Editing a nanobody against a bacterial DUF2283 domain-containing protein

Target, a bacterial DUF2283 domain-containing protein or one domain of it: MNEITLTIHADEGHGWLYITNEQMVEYGLSKDDFSKFSYYDDEGVYAEEDVDASKVIDAVTNKGISIAFEEIAVEGLSPIRELKRTGS

Starting nanobody, numbered sequentially along the chain: EVQLQESGGGLVQAGGSLRLSCAASGSLDNVFLAGWYRQAPGKQREVVAVILGGGKASYVDSVKGRFTISRDNAKNTVYLQMNSLKPEDTAVYYCNVVQRRSRGGTEWGKGTLVTVSS

This is the structural model for those sequences.
Amino acid sequence: MNEITLTIHADEGHGWLYITNEQMVEYGLSKDDFSKFSYYDDEGVYAEEDVDASKVIDAVTNKGISIAFEEIAVEGLSPIRELKRTGS
Amino acid sequence: EVQLQESGGGLVQAGGSLRLSCAASGSLDNVFLAGWYRQAPGKQREVVAVILGGGKASYVDSVKGRFTISRDNAKNTVYLQMNSLKPEDTAVYYCNVVQRRSRGGTEWGKGTLVTVSS
């Protein structure tokens, strides 16, 4: 089974699962699939842990692709919170 | 760092059921994601099921409708209920958690062996 690595970004209060624009195209997702709780930058979406991350995981696993998870955490509040939100 | 201990594996005939348990040494309240993974002989470890902090679960297609991941935060335990087992489910099963605030990375334990005979 093919495998991809997805990165979990966390701060002291929240976590987000990152998916790139290229991966969204490959797995049949777009920014419109994500709620107002997620954020985006020029390269992808930070899918919010409770509402949106499962959408990413489902899209990848529905294609028969396995996922390895890596984590990046910061102290205090993440710069992710300064980005634009999805689902406006 | 949270330590994990898998249990509940064994030998079972095809069509049978098993429930795997993953006991955590600390609280699961700060967990982004808990997951069950499996590694069959000669294959890479692969994700089987994950459950997010809010309770939503995701499964690989080969186990949908047969396996259920759950957790009990009061017992600091993650479960995998495996029904309608098939010989291709034979593997060593591992659990893992990803905490929101952590140095990252976990050491994989020894896992629990599930053998499904035809």

Nothing was measured in a laboratory, and every structure and every call on an edit's effect came from computational prediction.

Candidate 1. The binder's Gly104 to Phe variant looked like a worse predicted binder than the reference (the best design so far, here the starting one) and was dropped. Neither residue made steady target contact from this CDR3 position. Binder Leu33 gained packing on target Ile8, and binder Arg100 on target Ala10, so the contacts did not explain the decline.

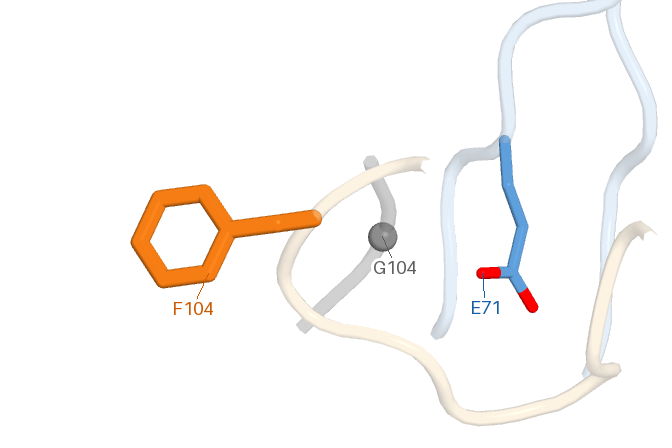
Gly104 to Phe near target Glu71, with the old side chain gray, the new one orange and target residues blue. Here and below, any dashes link polar atoms that lie close in one sampled model; the text goes by what most predictions agree on, which may be fewer bonds.

Candidate 2. Against the target, the CDR1 variant Phe32 to Val performed worse than the reference in prediction and was discarded. The ring had covered target Ile8, Gly15, Trp16, Leu17 and Glu49, whereas valine reached only Ile8. Binder Leu33 picked up Ile8, but binder Arg100 lost its packing on Glu49. In this background, the smaller side chain may have left the patch poorly filled.

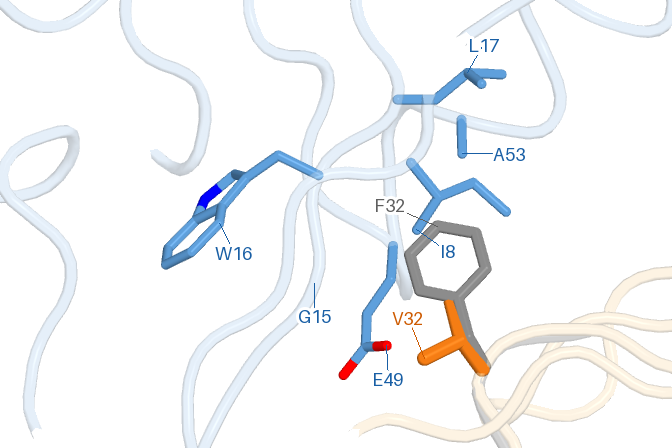
Phe32 to Val with target Ile8, Gly15, Trp16, Leu17 and Glu49.

Candidate 3. Scoring of Arg100 to Ser, in CDR3, placed its predicted binding below the reference, which stayed. Arginine had packed against target His14 and Glu49 and formed a salt bridge with the latter. Short, neutral serine only grazed these residues and their neighbors. New contacts from binder Phe32 to target Ala53 and from binder Arg101 to the target Glu12 backbone apparently could not replace the charge pair.

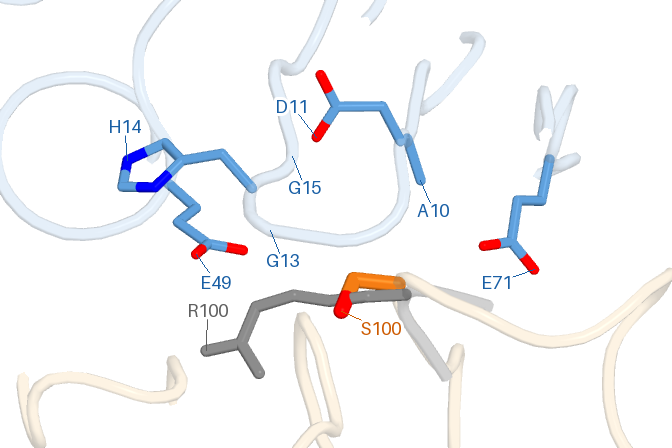
Arg100 to Ser with target Ala10, Asp11, His14, Glu49 and Glu71.

Candidate 4. What the CDR3 edits Gln99 to Arg and Ser102 to Val did to predicted binding was improve it, and both entered the reference. Position 99 only brushed target Glu71 before and after. Ser102 had skimmed target Glu71 and Ala73, while valine packed on Glu75. Binder Tyr37 gained a hydrogen bond to the target Ile67 backbone, and Leu33 and Arg100 gained packing, though binder Val50 lost target Ile57. Added positive charge could suit this acidic target, as could the new packing, but neither edit was tested alone.

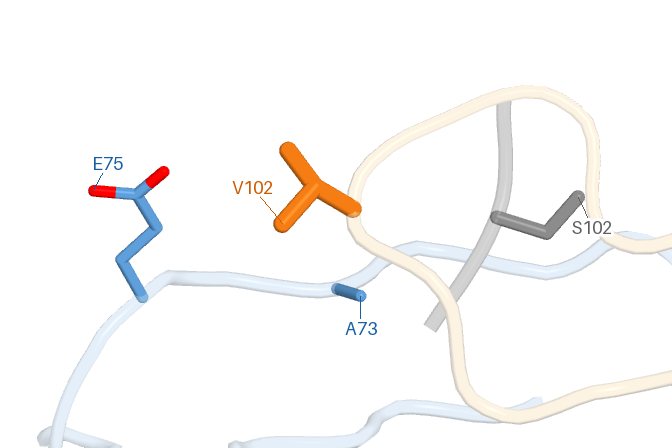
Ser102 to Val with target Ala73 and Glu75, the old binder laid onto the new pose.

Candidate 5. The CDR2 variant Leu52 to Thr looked like a worse predicted binder than the reference and was set aside. Leucine had rested on Ala53 and Ser54 of the target helix, and threonine kept only Ser54. Binder Phe32 lost target Gly15 and Trp16, and binder Leu33 traded target Ile8 for Ile57. Although binder Gln44 gained contacts with target Met1, the shorter, branched residue seemed to unsettle the neighboring CDR1 packing.

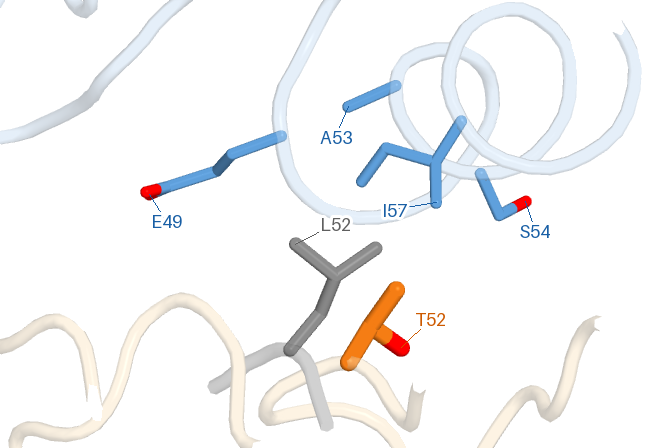
Leu52 to Thr with target Glu49, Ala53, Ser54 and Ile57.

Candidate 6. The CDR3 variant Arg101 to Ser was predicted to perform better against the target and became the reference. Arginine had made only glancing contact with target Glu71 and Ala73. Serine formed a hydrogen bond to Glu71 through its own backbone, and binder Val102 added packing on target Val74. A small residue may have let the loop settle closer to this strand.

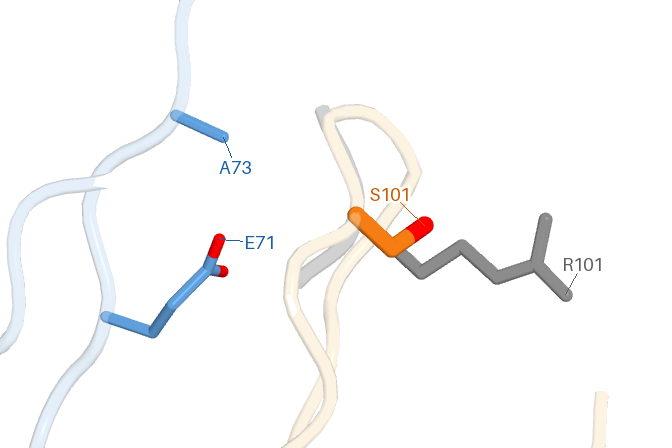
Arg101 to Ser with target Glu71 and Ala73.

Candidate 7. Scoring of Ser58 to Glu in CDR2 with Ser101 to Leu in CDR3 placed predicted binding far below the reference, and neither was kept. Ser58 had packed on target Ile57 and hydrogen bonded to Asp58, while the Ser101 backbone had bonded to target Glu71. The variant could not be placed reliably on the target. Glutamate might have repelled Asp58, or leucine crowded the loop, but their effects could not be separated.

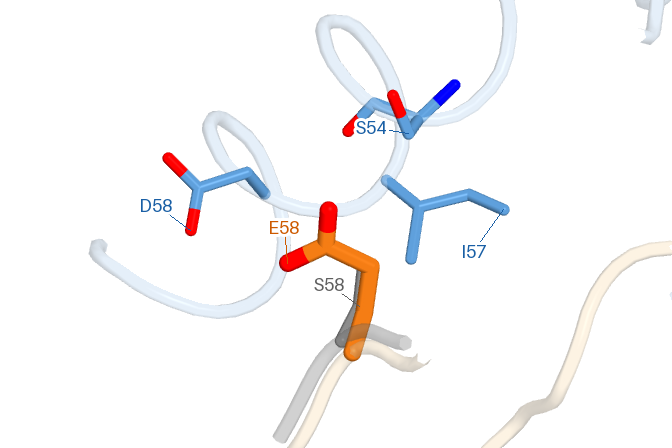
Ser58 to Glu with target Ser54, Ile57 and Asp58.

Candidate 8. What Leu52 to Ile did to predicted binding was reduce it sharply, so leucine stayed. Isoleucine retained target Ala53 and Ser54 and added Glu49 and Ile57, while binder Phe32 lost target Leu17. The contacts alone did not explain so large a drop. Isoleucine and threonine both branch next to the backbone, and both disturbed Phe32, suggesting that this shape fitted poorly.

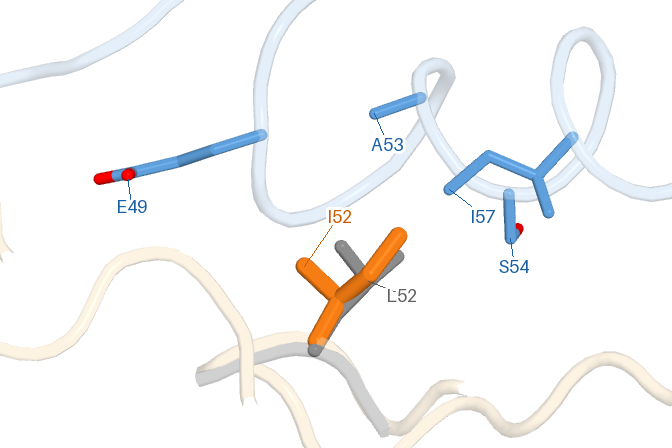
Leu52 to Ile with target Glu49, Ala53, Ser54 and Ile57.

Candidate 9. The CDR3 variant Thr106 to Asn looked like a better predicted binder than the reference and replaced it. Threonine had hardly reached target Phe69, whereas asparagine hydrogen bonded to its backbone. The longer amide side chain probably suited an exposed backbone group on this strand.

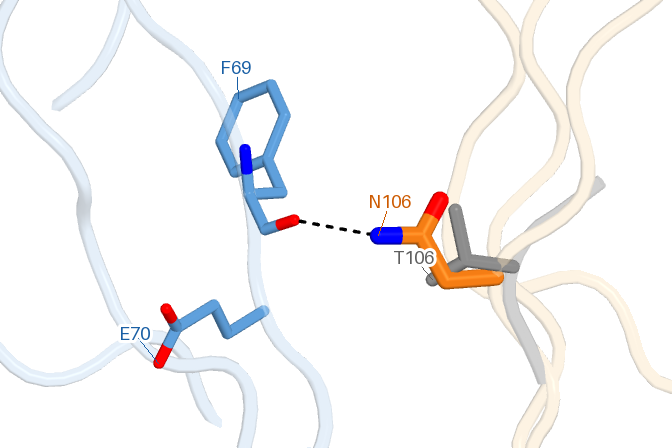
Thr106 to Asn with target Phe69 and Glu70.

Candidate 10. The Phe32 to Leu variant performed on par with the reference in prediction and was not adopted. Leucine packed on only target Ile8 and Ala10, giving up the ring's broad coverage. Binder Val98 lost Ile8, and binder Arg100 lost packing on target Glu49. However, Arg100 gained target Glu12 and a hydrogen bond to the Asp11 backbone, and binder Val50 gained target Phe69, which may have compensated.

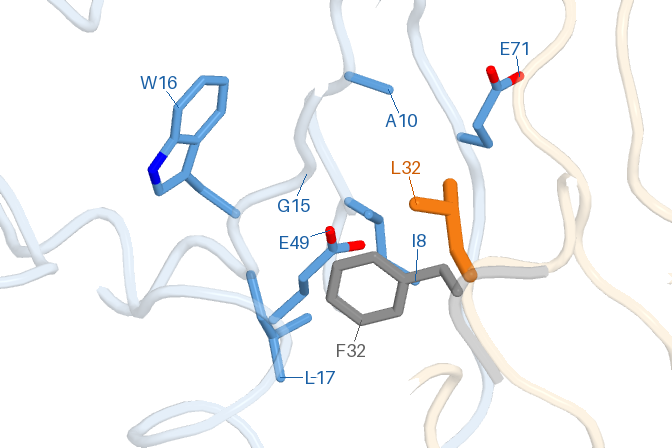
Phe32 to Leu with target Ile8, Ala10, Gly15, Trp16, Leu17 and Glu49.

Candidate 11. Scoring of Val98 to Ile, in CDR3, placed predicted binding level with the reference, so valine remained. Isoleucine preserved the packing on target Ile8 and Glu71 and extended it to Phe69. This largely hydrophobic spot seemed to accept an extra carbon without rewarding it.

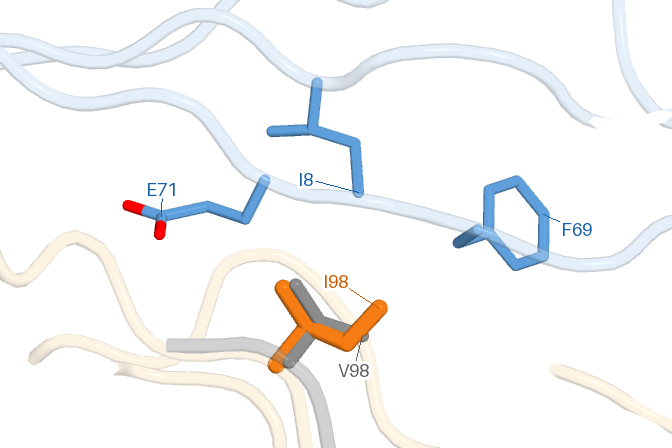
Val98 to Ile with target Ile8, Phe69 and Glu71.

Candidate 12. What Phe32 to Val did to predicted binding, relative to the current reference, was essentially nothing, and phenylalanine stayed. Valine held only target Ile8 and Glu49, and binder Arg100 shifted its packing from Glu49 to target Gly13. The backbones of binder Gly54 and Gly105 gained hydrogen bonds to target Asp50 and Glu71, respectively. The same edit had hurt in candidate 2, so the intervening CDR3 edits may have made the ring less necessary.

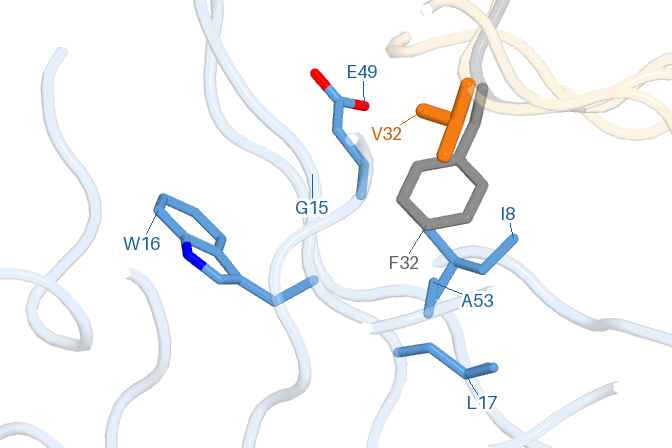
Phe32 to Val with target Ile8, Gly15, Trp16, Leu17, Glu49 and Ala53.

Candidate 13. The variant combining Leu33 to Arg in CDR1 and Gly54 to Thr in CDR2 looked like a far worse predicted binder than the reference and was dropped. Leu33 had packed on target Ile8 and Phe69, and Gly54 had lightly touched target Asp50. No dependable bound arrangement emerged. A charge on that hydrophobic surface, or the loss of glycine's flexibility, could have been responsible, but neither was isolated.

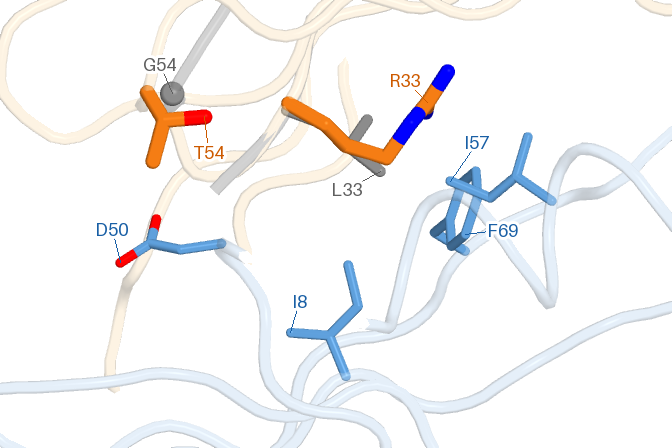
Leu33 to Arg and Gly54 to Thr with target Ile8, Asp50, Ile57 and Phe69.

Candidate 14. Against the target, Arg100 to Asn performed worse than the reference in prediction, and arginine was retained. Asparagine still packed on target Ala10 but lost its packing on His14 and Glu49, and the Glu49 salt bridge became a hydrogen bond. As with serine, the position appeared to miss arginine's reach and charge.

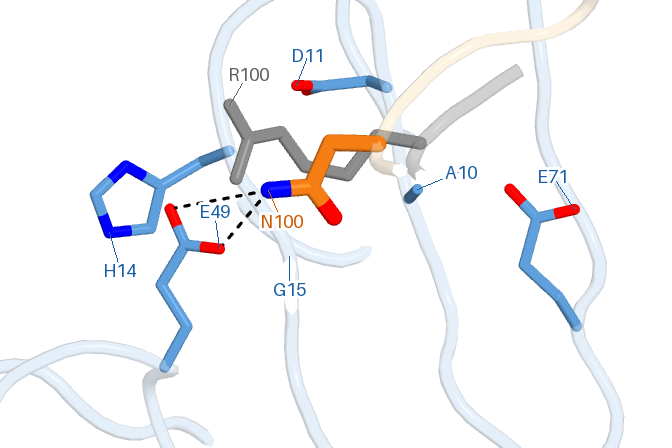
Arg100 to Asn with target Ala10, His14 and Glu49.

Candidate 15. Scoring of Val102 to Pro put predicted binding level with the reference, which was unchanged. Proline kept target Ala73 and Glu75 but let go of Val74. Either compact nonpolar residue seemed adequate where the target strand gave way to a loop.

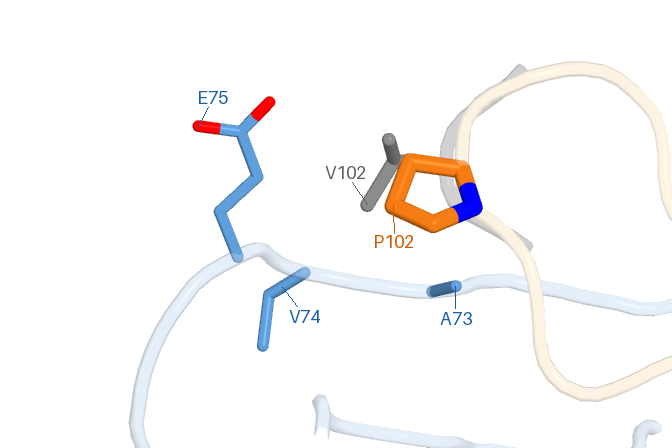
Val102 to Pro with target Ala73, Val74 and Glu75.

Candidate 16. What the CDR1 edit Val31 to Leu did to predicted binding was improve it, and it was carried into the reference. Neither residue contacted the target steadily, so the contacts left the gain unexplained. An indirect effect on the loop bearing binder Phe32 and Leu33 was possible.

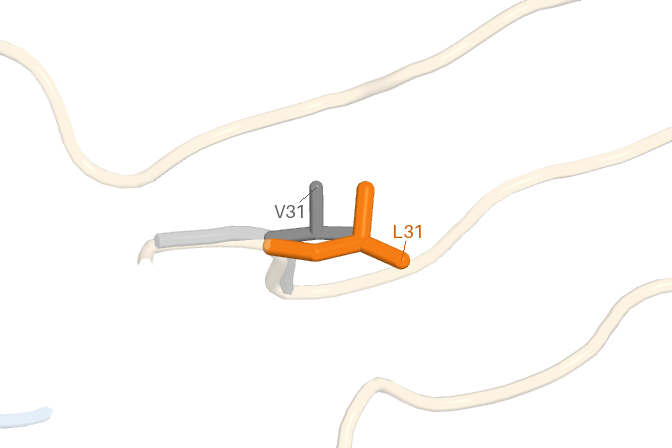
Val31 to Leu, with no target residue close enough to be drawn.

Candidate 17. The Val98 to Pro variant looked like a far worse predicted binder than the reference and was discarded. Proline kept target Ile8 but exchanged Glu71 for Phe69, and binder Arg100 moved its packing from target Ala10 to Glu71. The framework lost both the Tyr37 hydrogen bond to the target Ile67 backbone and the Arg45 salt bridge to target Glu3. Unlike isoleucine, proline restricts the backbone and lacks an amide hydrogen, so it may have distorted the base of CDR3.

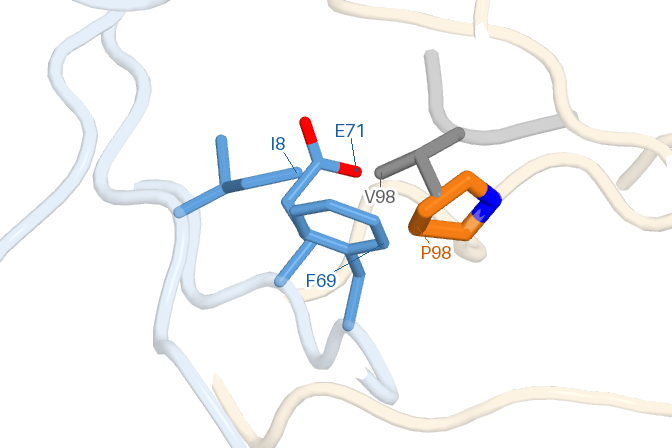
Val98 to Pro with target Ile8, Phe69 and Glu71.

The best design was candidate 16, carrying Val31 to Leu, Gln99 to Arg, Arg101 to Ser, Ser102 to Val and Thr106 to Asn. It was predicted to bind far better than the start, with a confidently modelled interface.

Final sequence: EVQLQESGGGLVQAGGSLRLSCAASGSLDNLFLAGWYRQAPGKQREVVAVILGGGKASYVDSVKGRFTISRDNAKNTVYLQMNSLKPEDTAVYYCNVVRRSVRGGNEWGKGTLVTVSS

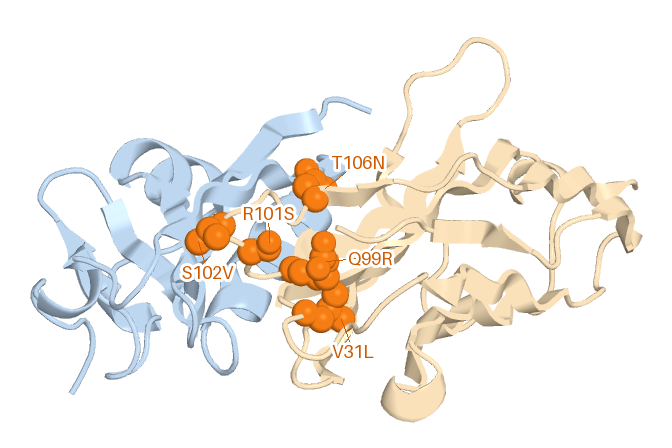
The final complex, with the target pale blue, the binder pale orange and side chains differing from the start as orange spheres.

For this target, the predictions favored hydrophobic binder residues around target Ile8 and Phe69: Phe32, Leu33 and valine or isoleucine at 98. Smaller nonpolar residues matched Phe32 only after CDR3 had changed. They favored long, positive Arg100 against target Glu49, and Leu52 against the target helix, where binder Ser58 also bonded to target Asp58. Along target Phe69 to Glu75, they preferred small Ser101, compact valine or proline at 102, and the amide of Asn106. Leu31 helped without steady contact, and framework Tyr37, Arg45, Val47 and Val60 completed the modelled interface.

The predictions disfavored short neutral residues at binder position 100, threonine or isoleucine at 52, proline at 98 and phenylalanine at 104. They also argued against Glu58 with Leu101 and Arg33 with Thr54, which were tested only as pairs.